Target, a YdhG-like domain-containing protein from Shimia: MPPKYPSDIETTIAGWPEAAKTCFHALRKVIFQTAASNSAVGTLEEVLKWGEPSFLTSQTRSGTTLRISWKPKTPDEIGVFVICRTDMLKQVRALYPEAFRYEGTRAAYLPLSHPIPEEAVAYLAMRAQTYHLETR

Starting nanobody, numbered sequentially: DVQLQESGGGLVQAGGSLRLSCAASGSILDIRVMGWWRQAPGKEREFVARIPKGGKILLADSVKGRFTISIDSAENTLALQMNRLKPEDTAVYYCFAVGNLFYWGQGTQVTVSS

The predicted pose of the binder on its target:
Amino acid sequence: MPPKYPSDIETTIAGWPEAAKTCFHALRKVIFQTAASNSAVGTLEEVLKWGEPSFLTSQTRSGTTLRISWKPKTPDEIGVFVICRTDMLKQVRALYPEAFRYEGTRAAYLPLSHPIPEEAVAYLAMRAQTYHLETR
Amino acid sequence: DVQLQESGGGLVQAGGSLRLSCAASGSILDIRVMGWWRQAPGKEREFVARIPKGGKILLADSVKGRFTISIDSAENTLALQMNRLKPEDTAVYYCFAVGNLFYWGQGTQVTVSS
């Protein structure tokens, strides 16, 4: 079970359309479930970064930050953002080319009108949460 | 942890065939997807193929019709059959596996001479 929203997260998303809140909750559930399935990730820290809900591996430092945002300029989509210095979205796109609308190296957008692609979201979350643990 | 060991690389003339194998060992019960990446000198790594449990095989457009990916589940072995090889296929081929982490092997060199 994902933890309750921190109050600043709850306040931030209160202004979003209901469809965007529904998608945020679904994304959040997968993000926490993915972390829980791997003890190397530890407990995620859920905070605002630049005013946007963000998920950090602060306890273990196993990965990089995921950010979720809805913007009025693109009202029919919700965005999942990764840090810009990685090829993470290129690798996600390679395995799930149709799961997201990819923009640049850092943004993966989803329509509010459809269920989230849970497998692709879990993969993206795993890659972010374990970015520093990838081994060869 | 998952360990991946590639084999089957080598030198082949254009138009020839090679079969790559990747043996997976360790904590393999949670692996959901396996596949192949390749990297030529001075180039970014390039997706080749993946095969998920219960899902759709995906091949890169550059290899469709020439490469076939398969898993022998009894031996936990991933294979890549490469036919009608071209010099452009020259690269180090890496097996990958997706589970609780992204795992990849040491790579096996494939060289296609003209």
């Amino acid at each position: 079970m994902p933890p309750k929203y921190p109050s600043d997260i709850e306040t931030t998303i209160a202004g979003w359309p209901e469809a965007a809140k529904t998608c945020f909750h679904a994304l959040r559930k997968v993000i926490f479930q993915t972390a829980a399935s791997n003890s190397a990730v530890g407990t995620l820290e859920e905070v605002l970064k630049w005013g946007e809900p963000s998920f950090l591996t602060s306890q273990t430092r196993s990965g990089t930050t995921l950010r979720i945002s809805w913007k009025p300029k693109t009202p029919d989509e919700i965005g999942v953002f990764v840090i810009c210095r990685t090829d993470m979205l290129k690798q996600v796109r390679a395995l799930y080319p149709e799961a997201f609308r990819y923009e640049g190296t850092r943004a993966a957008y989803l329509p509010l009108s459809h269920p989230i692609p849970e497998e692709a979201v879990a993969y993206l979350a795993m890659r972010a949460q374990t970015y520093h643990l990838e081994t060869r | 942890d998952v360990q991946l060991q590639e084999s089957g690389g080598g030198l082949v003339q254009a138009g020839g065939s090679l079969r790559l194998s990747c043996a997976a060992s360790g904590s393999i019960l949670d692996i959901r997807v396996m596949g192949w990446w390749r990297q030529a000198p001075g180039k970014e790594r390039e997706f080749v193929a993946r095969i998920p449990k219960g899902g759709k095989i995906l091949l890169a457009d550059s290899v469709k019709g020439r490469f076939t990916i398969s898993i022998d589940s009894a031996e936990n072995t991933l294979a890549l059959q490469m036919n009608r090889l071209k010099p452009e296929d020259t690269a180090v081929y890496y097996c990958f596996a997706v589970g609780n982490l992204f795992y990849w092997g040491q790579g096996t060199q494939v060289t296609v001479s003209s």

All structures and outcomes here are computed predictions, untested by experiment.

What does Arg50Leu+Asn100Ser do to the starting design, the first reference? In CDR2, Arg50 rests against target Leu95 and hydrogen-bonds to its backbone; in CDR3, Asn100 contacts target Asn38.

Prediction: Binding is predicted to be severely impaired, and no reliable complex forms. Leucine cannot supply arginine's side-chain hydrogen bond, a plausible cause, though the serine may contribute.

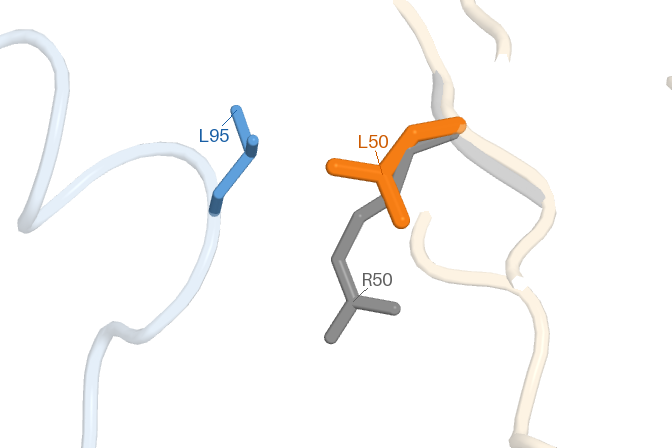
Arg50Leu overlaid on the reference pose beside target Leu95, with the old side chain gray, the new orange and the target blue. In every panel, a dashed line is a polar contact in that particular model; the description keeps to bonds found in a majority of the models.

How does Arg50Tyr+Phe96Ser+Leu101Phe fare? Binder Arg50 and Phe96 both touch target Leu95, while CDR3's Leu101 lies against target Thr130 and Leu133.

Prediction: This is a large predicted loss, with the binder's placement uncertain. The changes may dismantle the packing around target Leu95 or crowd binder position 101, but their effects cannot be separated.

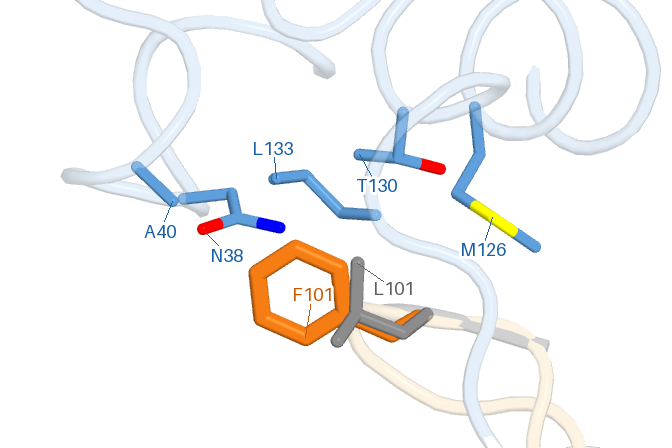
Leu101Phe overlaid on the reference pose, near target Met126, Thr130 and Leu133.

What about Leu101Val+Phe102Trp? Binder Leu101 meets target Thr130 and Leu133, and its neighbour Phe102 leans on target Arg127 and Glu134.

Prediction: Predicted affinity falls sharply. No dependable pose shows why; valine may be too short, or tryptophan too bulky.

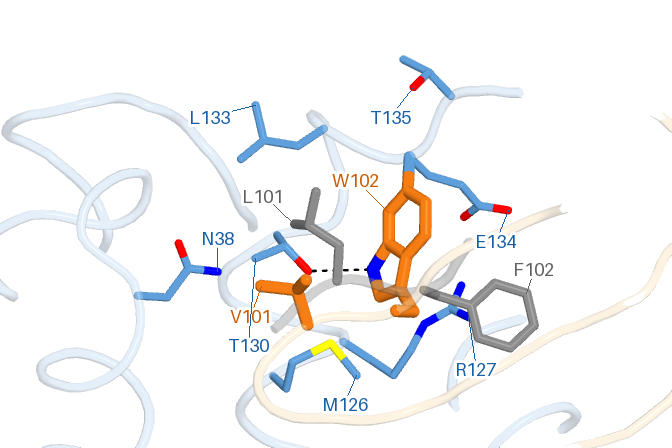
Leu101Val+Phe102Trp with target Arg127, Thr130, Leu133 and Glu134.

What happens with Phe102Asp alone, which replaces the ring beside target Arg127 and Glu134 with a small acid?

Prediction: The change is predicted to improve binding, and this variant becomes the reference. Asp102 forms a salt bridge with target Arg127 and hydrogen bonds with target Gln91 and Tyr123. Satisfying these polar groups apparently outweighs the nearby negative charge of target Glu134 and the loss of a salt bridge between binder Arg45 and target Asp87.

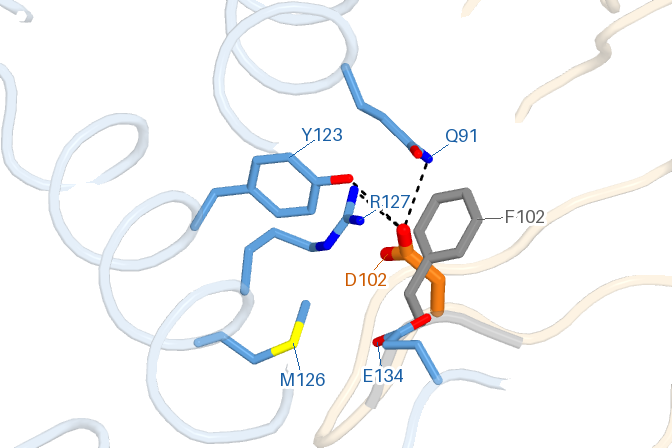
Phe102Asp among target Gln91, Tyr123, Arg127 and Glu134.

How does Ile28Val+Val33Ile+Asn100Gly compare? In CDR1, Ile28 has no lasting contact and Val33 grazes target Tyr96 and Glu119. Binder Asn100 meets target Asn38 through both packing and a backbone hydrogen bond.

Prediction: It comes out behind in the prediction. Gly100 keeps the backbone bond but loses the packing, a likely cost, since the two CDR1 positions still make little or no contact.

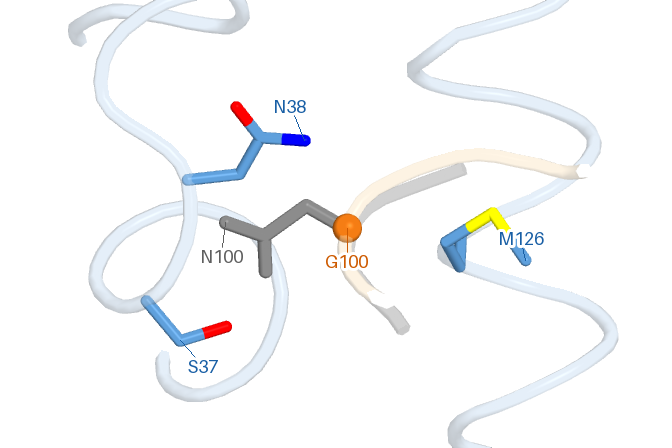
Asn100Gly beside target Ser37, Asn38 and Met126.

What follows from Arg32Met+Val33Met in CDR1? Arg32 only brushes target Ala122, Tyr123 and Met126, as Val33 does target Tyr96 and Glu119.

Prediction: Predicted affinity rises, and both changes enter the reference. Met33 settles against target Leu95 and Tyr96, while Met32 finds no steady partner. A longer nonpolar side chain at 33 may extend the hydrophobic contact, although removing the arginine could also matter.

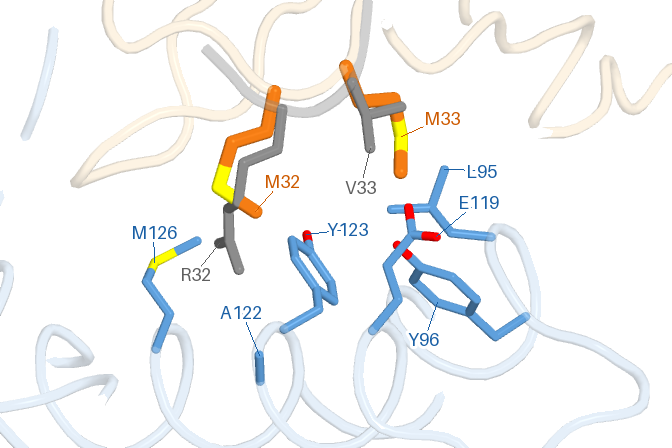
Arg32Met+Val33Met with target Leu95, Tyr96, Glu119 and Tyr123.

What is the effect of Leu58His+Asp102Tyr+Tyr103Phe? CDR2's Leu58 covers target Pro97. In CDR3, Asp102 bonds to target Tyr123, Arg127 and Thr135, and Tyr103 skims that threonine.

Prediction: The combination is predicted to be very damaging and leaves no trustworthy pose. Tyrosine cannot keep the salt bridge, and histidine may suit the proline less well, but no change is tested separately.

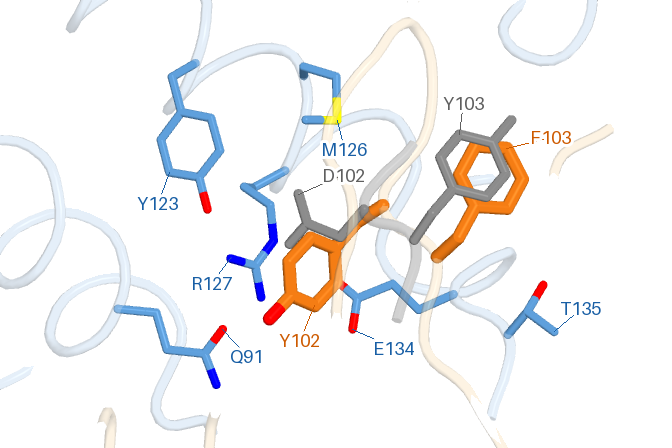
Asp102Tyr+Tyr103Phe near target Tyr123, Arg127 and Thr135.

Where does Phe96His+Gly99Tyr land? In CDR3, Phe96 presses against target Leu95, and Gly99 hardly reaches target Met126.

Prediction: It lands far behind in the prediction. His96 only grazes target Gln91, Leu95 and Tyr123, and Tyr99 adds no substantial contact. A smaller, polar ring probably covers the leucine poorly; replacing glycine may also strain the loop.

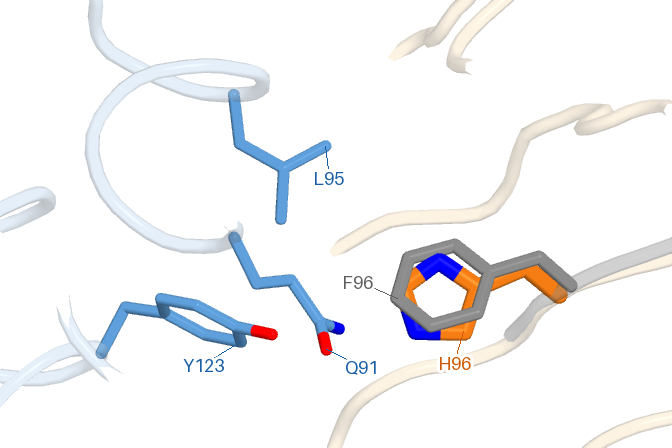
Phe96His with target Gln91, Leu95 and Tyr123.

How does the interface respond to Leu58Ser+Leu101Ile? Binder Leu58 sits on target Pro97, and binder Leu101 on target Thr130, Leu133 and Thr135.

Prediction: A large predicted loss follows, without a well-defined complex. Serine offers less nonpolar surface and isoleucine branches closer to the backbone, so either could spoil the fit.

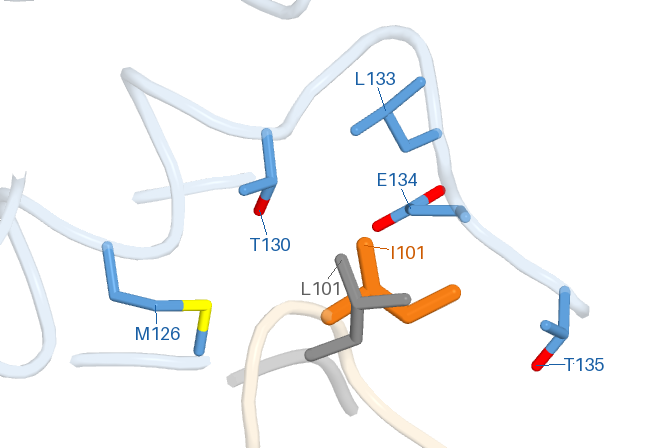
Leu101Ile beside target Thr130, Leu133 and Thr135.

What comes of Gly54Ser+Asn100His+Asp102Gln? CDR2's Gly54 has no stable contact, binder Asn100 bonds through its backbone to target Asn38, and binder Asp102 engages target Tyr123, Arg127 and Thr135.

Prediction: The set is predicted to be advantageous and joins the reference. His100 keeps the backbone bond, lies against target Ser37 and Asn38, and hydrogen-bonds to that serine's backbone. Gln102 still bonds to target Tyr123 and rests on target Arg127, while binder Arg45 regains its bridge to target Asp87. Ser54 stays unengaged, so the CDR3 changes seem the likelier contributors.

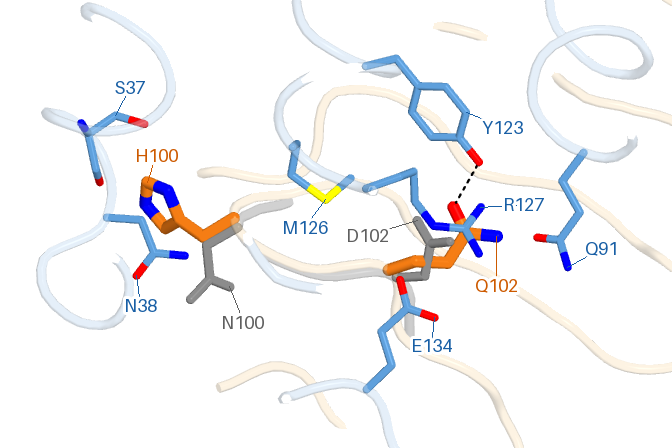
Asn100His+Asp102Gln with target Ser37, Asn38, Tyr123 and Arg127.

What does His100Gly do alone, at the binder position facing target Ser37 and Asn38?

Prediction: It is predicted to impair binding. Only the backbone bond to target Asn38 survives, suggesting that histidine's packing and extra hydrogen bond are useful.

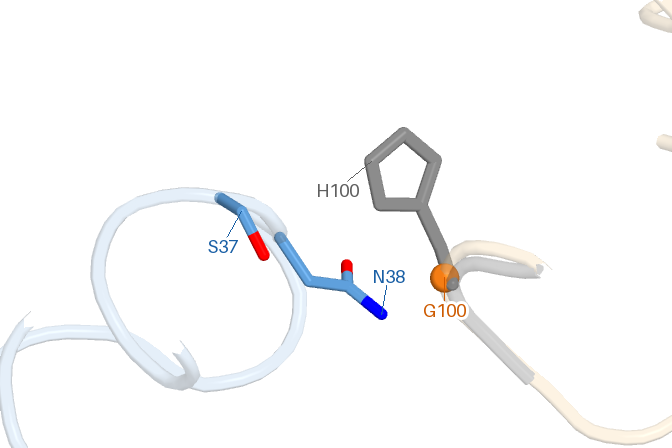
His100Gly next to target Ser37 and Asn38.

And His100Gly+Gln102Asp? Besides that same histidine, it replaces the glutamine touching target Tyr123 and Arg127.

Prediction: Predicted affinity falls steeply, further than with His100Gly alone. Asp102 pairs with target Arg127 and bonds to target Gln91 and Tyr123, yet binder Arg45 again loses its bridge to target Asp87. Glutamine appears preferable here, perhaps because it accommodates that framework contact.

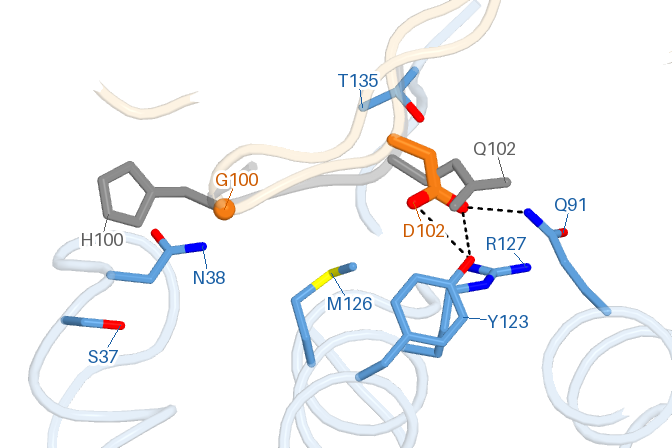
His100Gly+Gln102Asp with target Ser37, Asn38, Gln91, Tyr123 and Arg127.

How does Leu58Met fare, swapping one nonpolar side chain for another against target Pro97?

Prediction: The result is a predicted loss. Met58 reaches both Leu95 and Pro97 of the target, so the contacts do not explain it.

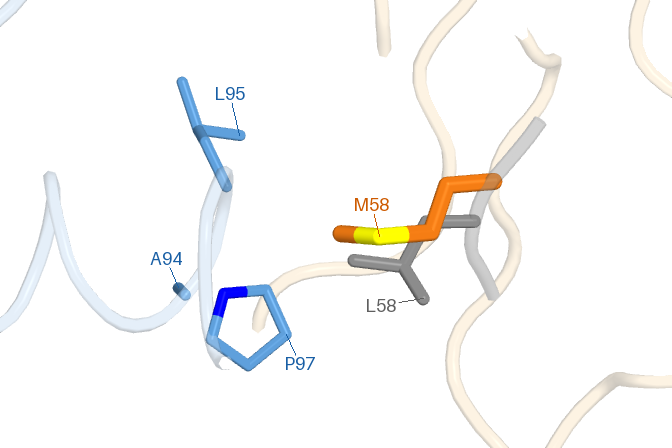
Leu58Met near target Ala94, Leu95 and Pro97.

What about Met33Ile+Pro52Thr+Gln102Asp? Binder Met33 lies on target Leu95, CDR2's Pro52 has no consistent partner, and binder Gln102 meets target Tyr123 and Arg127.

Prediction: This variant comes out behind in the prediction. Ile33 touches target Tyr96 instead of Leu95, and Asp102 bridges to target Arg127 but sits near the like-charged Glu134. Thr52 makes only glancing contact, while binder Ser54 gains a hydrogen bond to target Glu119. Binder Glu44 and Arg45 both lose their salt bridges, which may help outweigh these additions.

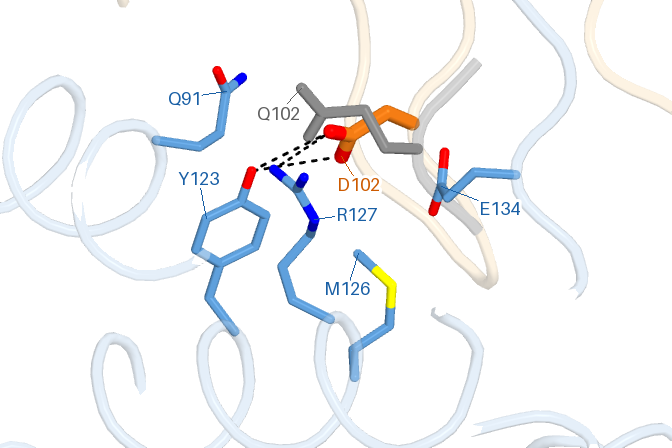
Gln102Asp among target Tyr123, Arg127 and Glu134.

What if Met33Ile+Gln102Asp alters the same contacts with target Leu95, Tyr123 and Arg127, while binder Pro52 stays?

Prediction: The pair is predicted to be strongly damaging. Ile33 and Asp102 find much the same partners as before; binder Arg45 loses its bridge, and binder His100 its packing on target Ser37. The comparison suggests that Pro52Thr softens the loss in this background, possibly through the Ser54 hydrogen bond.

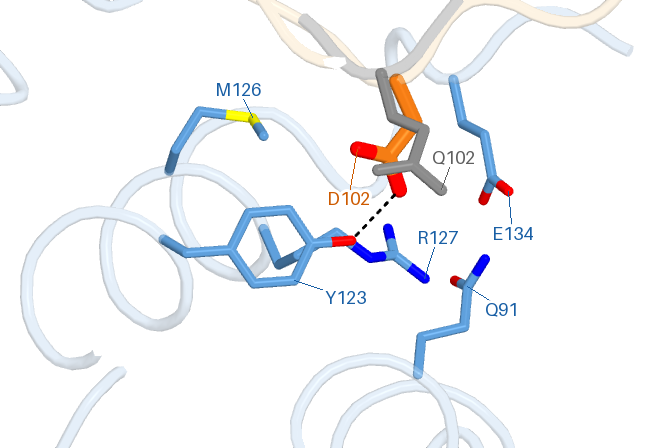
Gln102Asp with target Gln91, Tyr123, Arg127 and Glu134.

How does Arg50Ser+Ser54Leu+Phe96Ile compare? Binder Arg50 and Phe96 both hold target Leu95, while binder Ser54 has no steady contact.

Prediction: Predicted affinity falls. Ser50 scarcely reaches target Leu95, Leu54 and Ile96 of the binder are unengaged, and binder Leu58 leaves target Pro97. Thinner packing here probably outweighs new contacts from binder Trp37 to target Lys90 and from binder Gln102 to target Arg127.

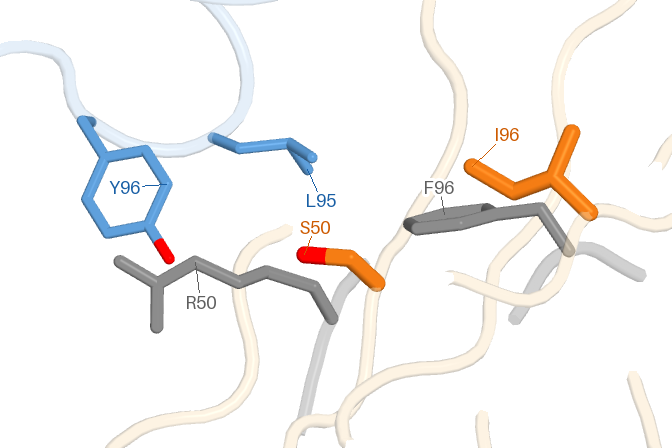
Arg50Ser+Phe96Ile beside target Leu95 and Tyr96.

The best design overall carries Arg32Met+Val33Met+Gly54Ser+Asn100His+Phe102Gln. It comes out far ahead of the start in the prediction, with a confidently modelled interface.

Its sequence: DVQLQESGGGLVQAGGSLRLSCAASGSILDIMMMGWWRQAPGKEREFVARIPKSGKILLADSVKGRFTISIDSAENTLALQMNRLKPEDTAVYYCFAVGHLQYWGQGTQVTVSS

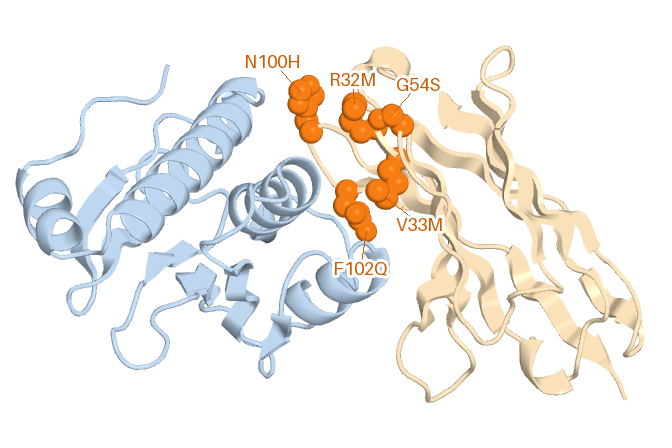
The final complex, with the target pale blue, the binder pale orange and side chains that differ from the start as orange spheres.

The predictions favor a binder that surrounds target Ala94, Leu95 and Pro97 with substantial side chains: Met33, Phe47, Leu58 and Phe96 for nonpolar packing, and Arg50 for both packing and a hydrogen bond to the target backbone. Binder Trp37 and Val98 add contact with target Gln91 and Tyr123, respectively, while framework Glu44 and Arg45 complement the charges of target Lys90 and Asp87.

In CDR3, they favor histidine at 100 to engage target Ser37 and Asn38, leucine at 101 against target Thr130 and Leu133, and a polar residue at 102 that hydrogen-bonds to target Tyr123. There, aspartate is preferred to phenylalanine, and glutamine appears better still, despite making no salt bridge itself.

The predictions argue against glycine at binder position 100 and methionine at 58. Shrinking 50 or 96, replacing Leu101, and placing isoleucine at 33 or tryptophan or tyrosine at 102 also look unfavorable, though that evidence comes only from combined changes.